Scientist: The target is a TIGR03667 family PPOX class F420-dependent oxidoreductase from Nocardia. Its site spans helices, a strand and loops, and faces a 66-residue minibinder.

Target sequence: MTQTQVVDTGTEFGAHVADRLTGEAVVWLTTVGRSGTPQPNPVWFLWHEGEFLVFSLPDQAKLRNIAGNPRVSLNLNSTAEGGEVAVLTGTARLDDTGADATEIDLYTKKYREAMTHINYTPEKFFAEYNALIRITPDRLRGF

Starting binder: SSSEERAKFVISQLERLFEENGGDGSKKAKIFKRLLDNFKKHLISKGLKFSKTDRAIFILILIDFQ

The two are predicted to dock like this:
């Protein structure tokens, strides 16, 4: 039994969250290491076909945390008054096979301006940020 | 301006982070130094204006070098 769309664009809330995931540059990814302390970090991400793609430099704490505990939380920023709350939970995995050409193109289109401003070609960016995390959400909550 | 103050603050925070963690000659530290230098040059070239895209760049650099 599988919910085919955790971010359900058939609802007003889910459609709004999907728009935010497409347009917003940063999501907060919370991972848990051996200590049990949740470690939230803002990251670049692509939302594509019902999952998150996060590219990271190798040898990062979030990669070690996910390897030991694949359960994660993701949230977008609220407003200062607590509006626009969106929180997802899900399962993360490290994908050694890499992103396909479509995923690379979409991620690049999303961050092209930012990459240019710090003198990255897409090729150099992905050569250095070569650790791919895929996150399949299982629940969305908020308002 | 508050944008200029934000850009200066961001640069100083990344420079401090590099001094504390990134000066060990590692591949990661070299990447950090290059990104920091390029980001500084970019902000200076536009008069220290700080945009939403600049915030995203700051986040990318900051998180990977904590």
């Amino acid at each position: 039994m599988t919910q085919t769309q955790v971010v359900d664009t058939g609802t007003e809330f889910g459609a709004h969250v999907a728009d935010r995931l497409t347009g917003e540059a940063v999501v907060w990814l919370t991972t848990v290491g051996r200590s049990g302390t949740p470690q939230p970090n803002p990251v670049w991400f692509l939302w594509h076909e019902g999952e998150f793609l996060v590219f990271s430099l190798p040898d990062q704490a979030k990669l070690r945390n996910i390897a030991g505990n694949p359960r994660v939380s993701l949230n977008l920023n609220s407003t200062a008054e607590g509006g626009e709350v969106a929180v997802l939970t899900g399962t993360a995995r490290l994908d050694d096979t890499g992103a396909d050409a479509t995923e690379i193109d979409l991620y690049t289109k999303k961050y092209r301006e930012a990459m240019t401003h710090i003198n990255y070609t897409p090729e150099k960016f992905f050569a250095e940020y070569n650790a791919l995390i895929r996150i399949t959400p299982d629940r969305l909550r908020g308002f | 301006s508050s944008s200029e103050e934000r850009a200066k603050f961001v640069i100083s925070q990344l420079e401090r982070l590099f001094e504390e963690n990134g000066g060990d000659g590692s591949k990661k530290a070299k990447i950090f130094k290059r990104l920091l230098d390029n980001f500084k040059k970019h902000l200076i070239s536009k008069g220290l204006k700080f945009s939403k895209t600049d915030r995203a760049i700051f986040i990318l650099i900051l998180i990977d070098f904590q």

Colleague: All structures and binding effects here are computed, not measured. Each mutant is compared with the reference, the best design so far.

Scientist: Binder Lys28, in helix 2, grazes the target from Leu57 to Gln60. Is Lys28→Ala expected to enhance or reduce affinity?

Colleague: It's expected to reduce it greatly. Alanine only brushes Gln60. Side-chain length may matter, though such light contacts hardly explain the size of the loss.

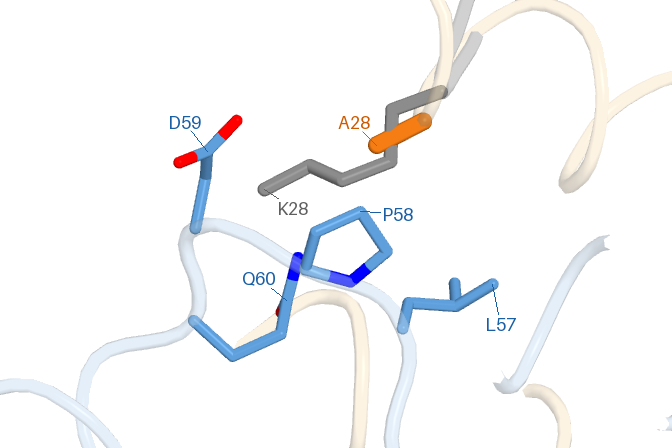
Lys28→Ala beside target Leu57 to Gln60, with the old side chain gray, the new one orange and target residues blue. These views use one predicted model apiece and draw its polar contacts as dashes; the text goes by what most predictions agree on, which may be fewer bonds.

Scientist: Binder Ala56, in helix 3, hydrogen-bonds through its backbone to target Trp44. Before I order Ala56→Val, is it predicted to hurt binding?

Colleague: Yes, predicted binding suffers. Valine keeps that bond and adds packing against target Ala25, Trp44 and Tyr111. Its branched side chain may crowd this spot or suit the helix less well.

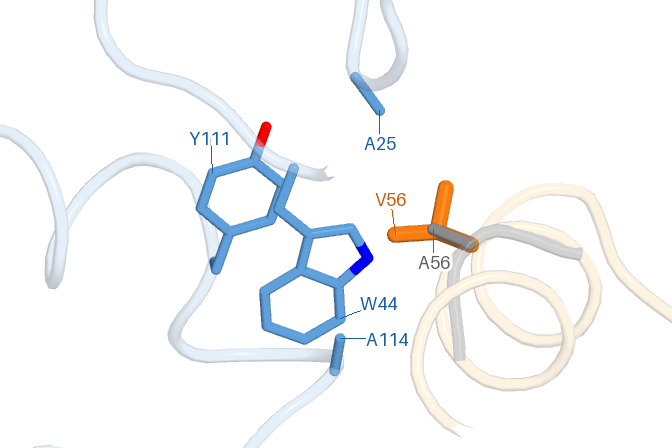
Ala56→Val with target Ala25, Trp44, Tyr111 and Ala114.

Scientist: Binder Leu60, in helix 3, nestles among target Trp44, Phe125 and Tyr129. Does Leu60→Phe weaken or strengthen the modelled association?

Colleague: It weakens it in the model. The ring keeps those partners and reaches target Ile118, but probably fits the pocket less comfortably than leucine.

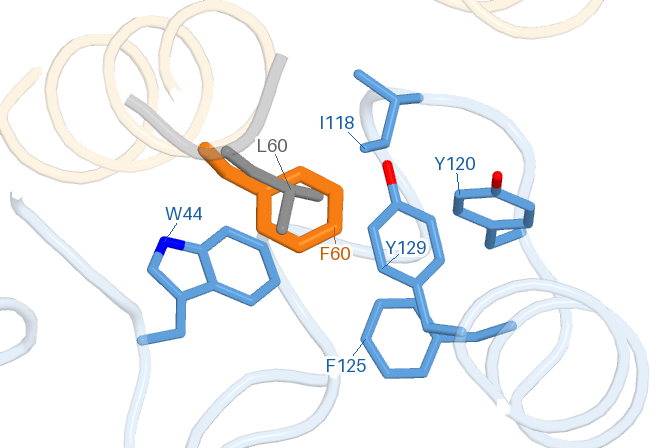
Leu60→Phe with target Trp44, Ile118, Phe125 and Tyr129.

Scientist: Binder Arg34, in helix 2, hydrogen-bonds to target Tyr120 and forms a salt bridge with Glu128, close to the like-charged Lys124. Does Arg34→His impair predicted binding?

Colleague: Yes, predicted binding is impaired. Histidine rests against Tyr120 and Lys124 but makes neither polar link. Those links apparently outweigh any repulsion arginine meets.

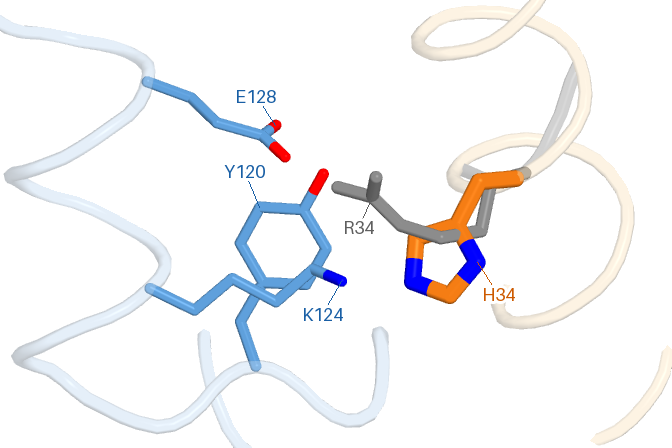
Arg34→His with target Tyr120, Lys124 and Glu128.

Scientist: Back to binder Leu60 in its aromatic pocket. Does Leu60→Tyr lose computed affinity?

Colleague: Yes, computed affinity falls sharply. The mutant can't be placed reliably, so its contacts are unknown. A larger ring with a polar tip may be hard to accommodate.

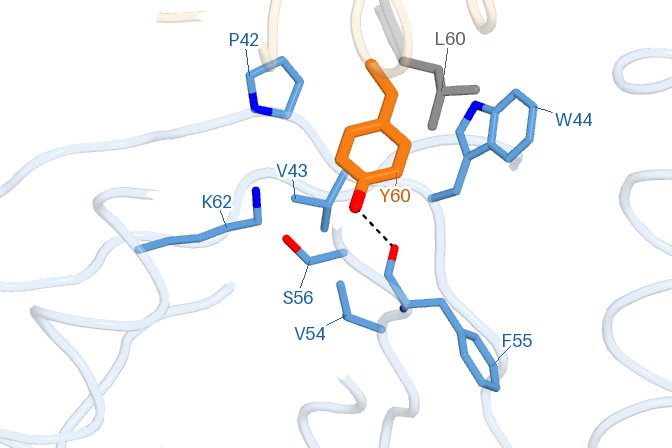
Leu60→Tyr with target Pro42, Trp44, Phe55 and Lys62.

Scientist: Binder Ile63, in helix 3, lies against target Asn41 and Pro42. Should we expect Ile63→Gln to raise or lower affinity?

Colleague: It's expected to raise it, and this mutant becomes the reference. Glutamine touches target Val43 and hydrogen-bonds to the backbone of Trp44 and Phe55, while its own backbone bonds to target Lys62. Its amide probably satisfies polar groups that a hydrocarbon cannot.

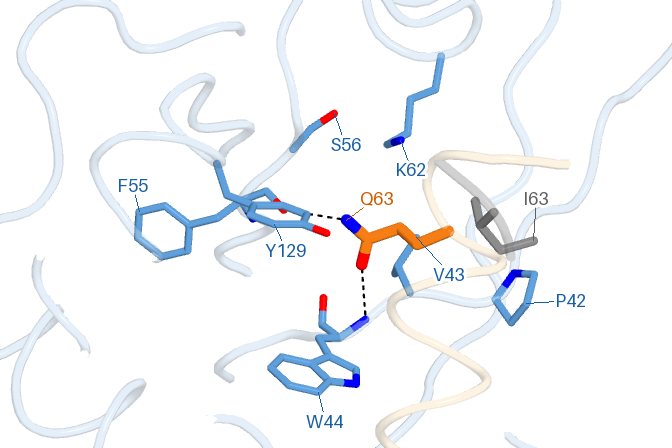
Ile63→Gln with target Val43, Trp44, Phe55 and Lys62.

Scientist: Binder Phe39, in helix 2, leans on target Ile118. Before Phe39→Asp goes on the order sheet, is it expected to hurt binding?

Colleague: Yes, predicted binding suffers badly, and no dependable bound arrangement emerges. A short, charged side chain is likely a poor cover for hydrophobic Ile118.

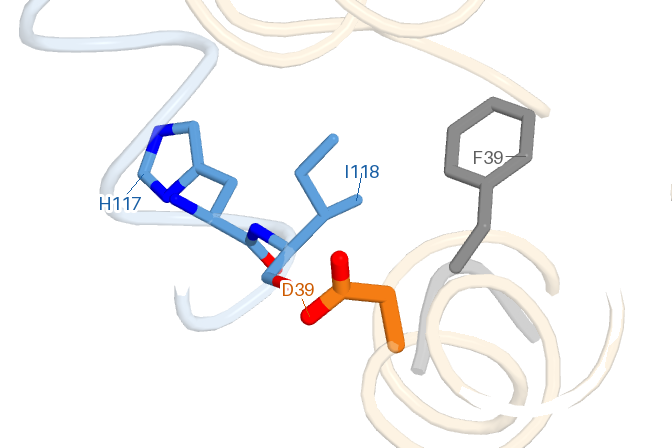
Phe39→Asp laid onto the earlier design's pose, with target His117 and Ile118.

Scientist: Binder Gln63 now bonds to the target backbone at Trp44 and Phe55. Does Gln63→Leu strengthen or weaken the predicted association?

Colleague: It's predicted to weaken it greatly. Leucine contacts target Pro42 and gives up the hydrogen bonds. Like isoleucine, it is nonpolar, which again suggests that the amide matters.

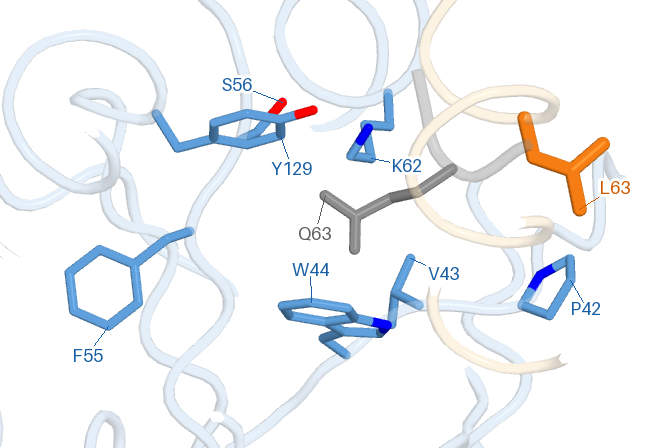
Gln63→Leu with target Pro42, Val43, Trp44 and Phe55.

Scientist: Binder His42, in helix 2, sits against target His117. Does His42→Val impair binding in the model?

Colleague: Yes, modelled binding is severely impaired. Valine still touches His117, but binder Phe39 loses contact with target Ile118. The short, branched replacement may disturb packing along this helix.

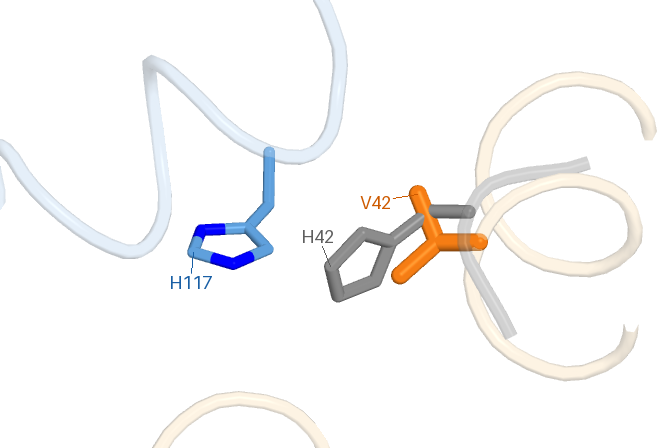
His42→Val with target His117.

Scientist: In this reference, binder Lys28 just brushes target Gln60. Is Lys28→Gln predicted to lose affinity?

Colleague: No, predicted affinity is about the same, and the reference keeps lysine. Glutamine meets target Leu57 and hydrogen-bonds to the Pro58 backbone. Given alanine's result, a long polar side chain may be enough, charged or not.

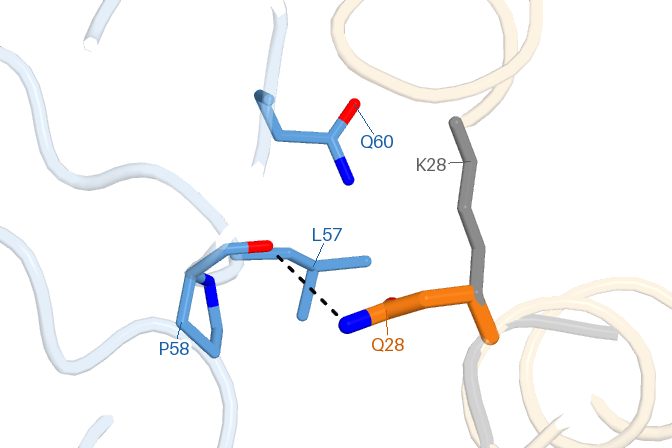
Lys28→Gln with target Leu57, Pro58 and Gln60.

Scientist: With Gln63 present, binder Leu60 still contacts target Trp44, Phe125 and Tyr129. Is Leu60→Phe expected to enhance or reduce affinity here?

Colleague: It's expected to reduce it again. The ring adds target Ile118 and Tyr120, but binder Asn38 loses a hydrogen bond to target Asn119, and binder Ile59 leaves target Val43. Extra bulk may displace neighbouring contacts.

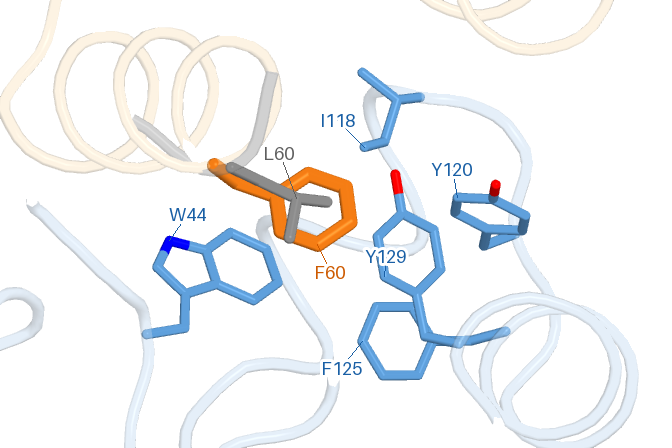
Leu60→Phe with target Trp44, Ile118, Tyr120, Phe125 and Tyr129.

Scientist: Binder Ile31, in helix 2, rests on target Glu128. Before I order Ile31→Met, does the prediction say it hurts binding?

Colleague: Yes, predicted binding suffers greatly. Methionine keeps Glu128 and reaches target Leu57, while binder Ile59 loses target Val43 and binder Gln63 loses its bond to target Lys62. The longer, more flexible chain may unsettle helix 3's fit.

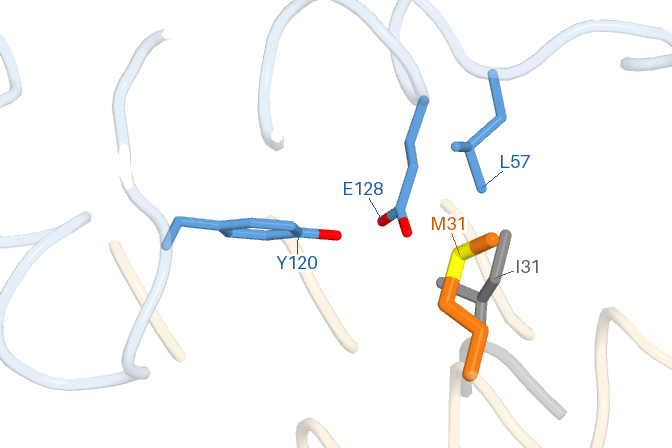
Ile31→Met with target Leu57, Tyr120 and Glu128.

Scientist: Binder Asp64, in helix 3, has a salt bridge with target Lys62, hydrogen bonds to Ser56 and the Leu57 backbone, and packing against Leu57 and Gln60. Does Asp64→Ile weaken or strengthen the computed association?

Colleague: It strengthens the computed association, so the reference now carries Gln63 and Ile64. Isoleucine lies against target Leu57, and its backbone bonds to Gln60. Nonpolar packing may be worth more here than polar bonds that require stripping water from a charge. Binder Gln63 also shifts, gaining target Asn41 but losing Val43 and the Trp44 bond.

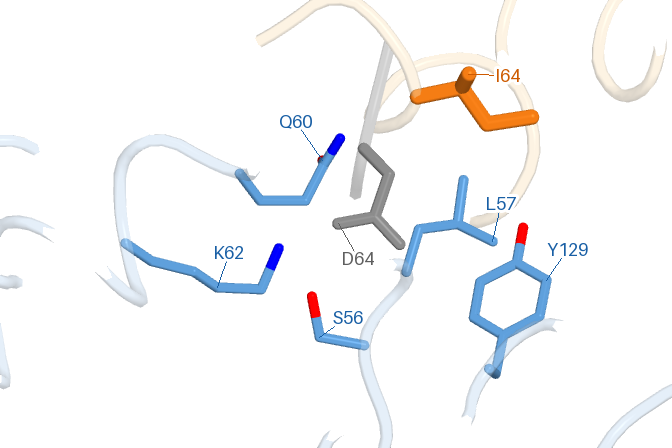
Asp64→Ile with target Ser56, Leu57, Gln60 and Lys62.

Scientist: Binder Ile31 still touches target Glu128. Does Ile31→Val lose modelled affinity?

Colleague: No, modelled affinity is essentially preserved, and isoleucine stays. Valine only skims target Leu57, Tyr120 and Glu128. Considering methionine's result, a compact, branched shape may matter more than reach.

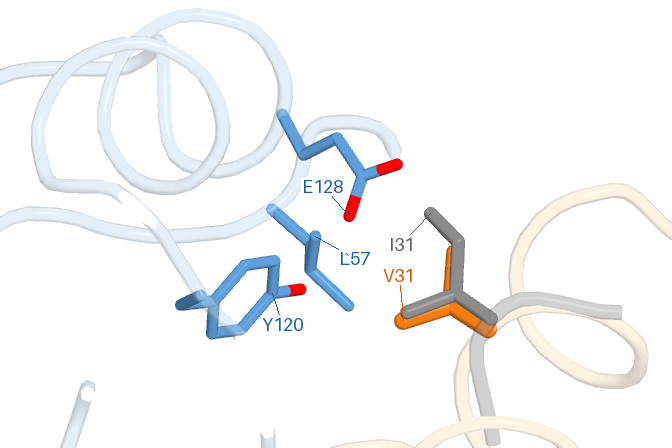
Ile31→Val with target Leu57, Tyr120 and Glu128.

Scientist: Binder Leu60 keeps its aromatic neighbours in this reference. Is Leu60→Tyr now expected to raise or lower affinity?

Colleague: It's expected to lower it greatly. Tyrosine contacts target Trp44, Phe125 and Tyr129 and hydrogen-bonds to the Phe55 backbone. That bond probably cannot repay the cost of fitting the ring and burying its hydroxyl.

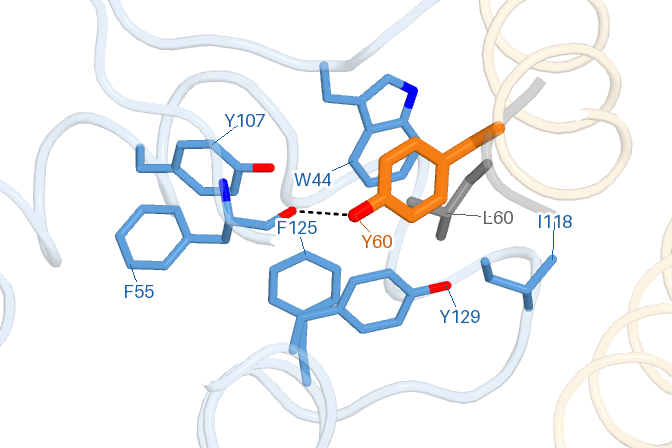
Leu60→Tyr with target Trp44, Phe55, Phe125 and Tyr129.

Scientist: Binder Ile59, in helix 3, covers target Val26 and Pro42. Before I order Ile59→Val, is it predicted to hurt binding?

Colleague: No, it's predicted to be essentially neutral, and the reference is unchanged. Valine keeps both partners, so isoleucine's extra carbon seems dispensable.

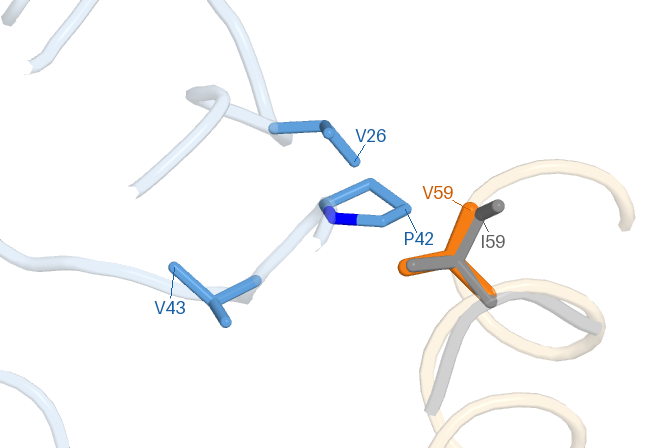
Ile59→Val with target Val26, Pro42 and Val43.

Scientist: Which design comes out best overall?

Colleague: The one with Ile63→Gln + Asp64→Ile. It is predicted to bind far better than the start, with a confidently modelled interface.

Its sequence: SSSEERAKFVISQLERLFEENGGDGSKKAKIFKRLLDNFKKHLISKGLKFSKTDRAIFILILQIFQ

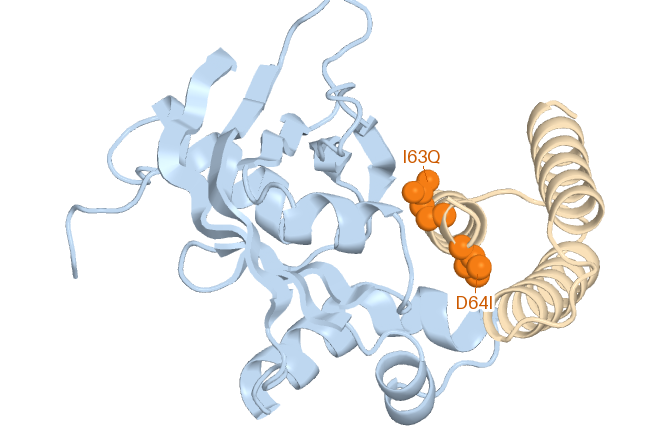
The whole final complex, with the target pale blue, the binder pale orange and the side chains of Ile63→Gln + Asp64→Ile as orange spheres.

Scientist: So what does this target want from a binder?

Colleague: On binder helix 3, the predictions favor leucine at 60 in the pocket of target Trp44, Phe125 and Tyr129, small alanine at 56, and isoleucine or valine at 59. They favor isoleucine at 64 against target Leu57, and glutamine at 63, although its hydrogen bonds vary and in the best design it simply lies against target Asn41 and Pro42.

On helix 2, they favor Phe39 against target Ile118, His42 against target His117, and Arg34 paired with target Glu128, along with a compact, branched residue at 31 and a long polar one at 28.

They disfavor aromatic rings at 60, valine at 56 or 42, leucine at 63, aspartate at 39, histidine at 34, methionine at 31 and alanine at 28. Fit seems to count for more than added contacts, since several mutants touch more of the target yet are predicted to bind less well.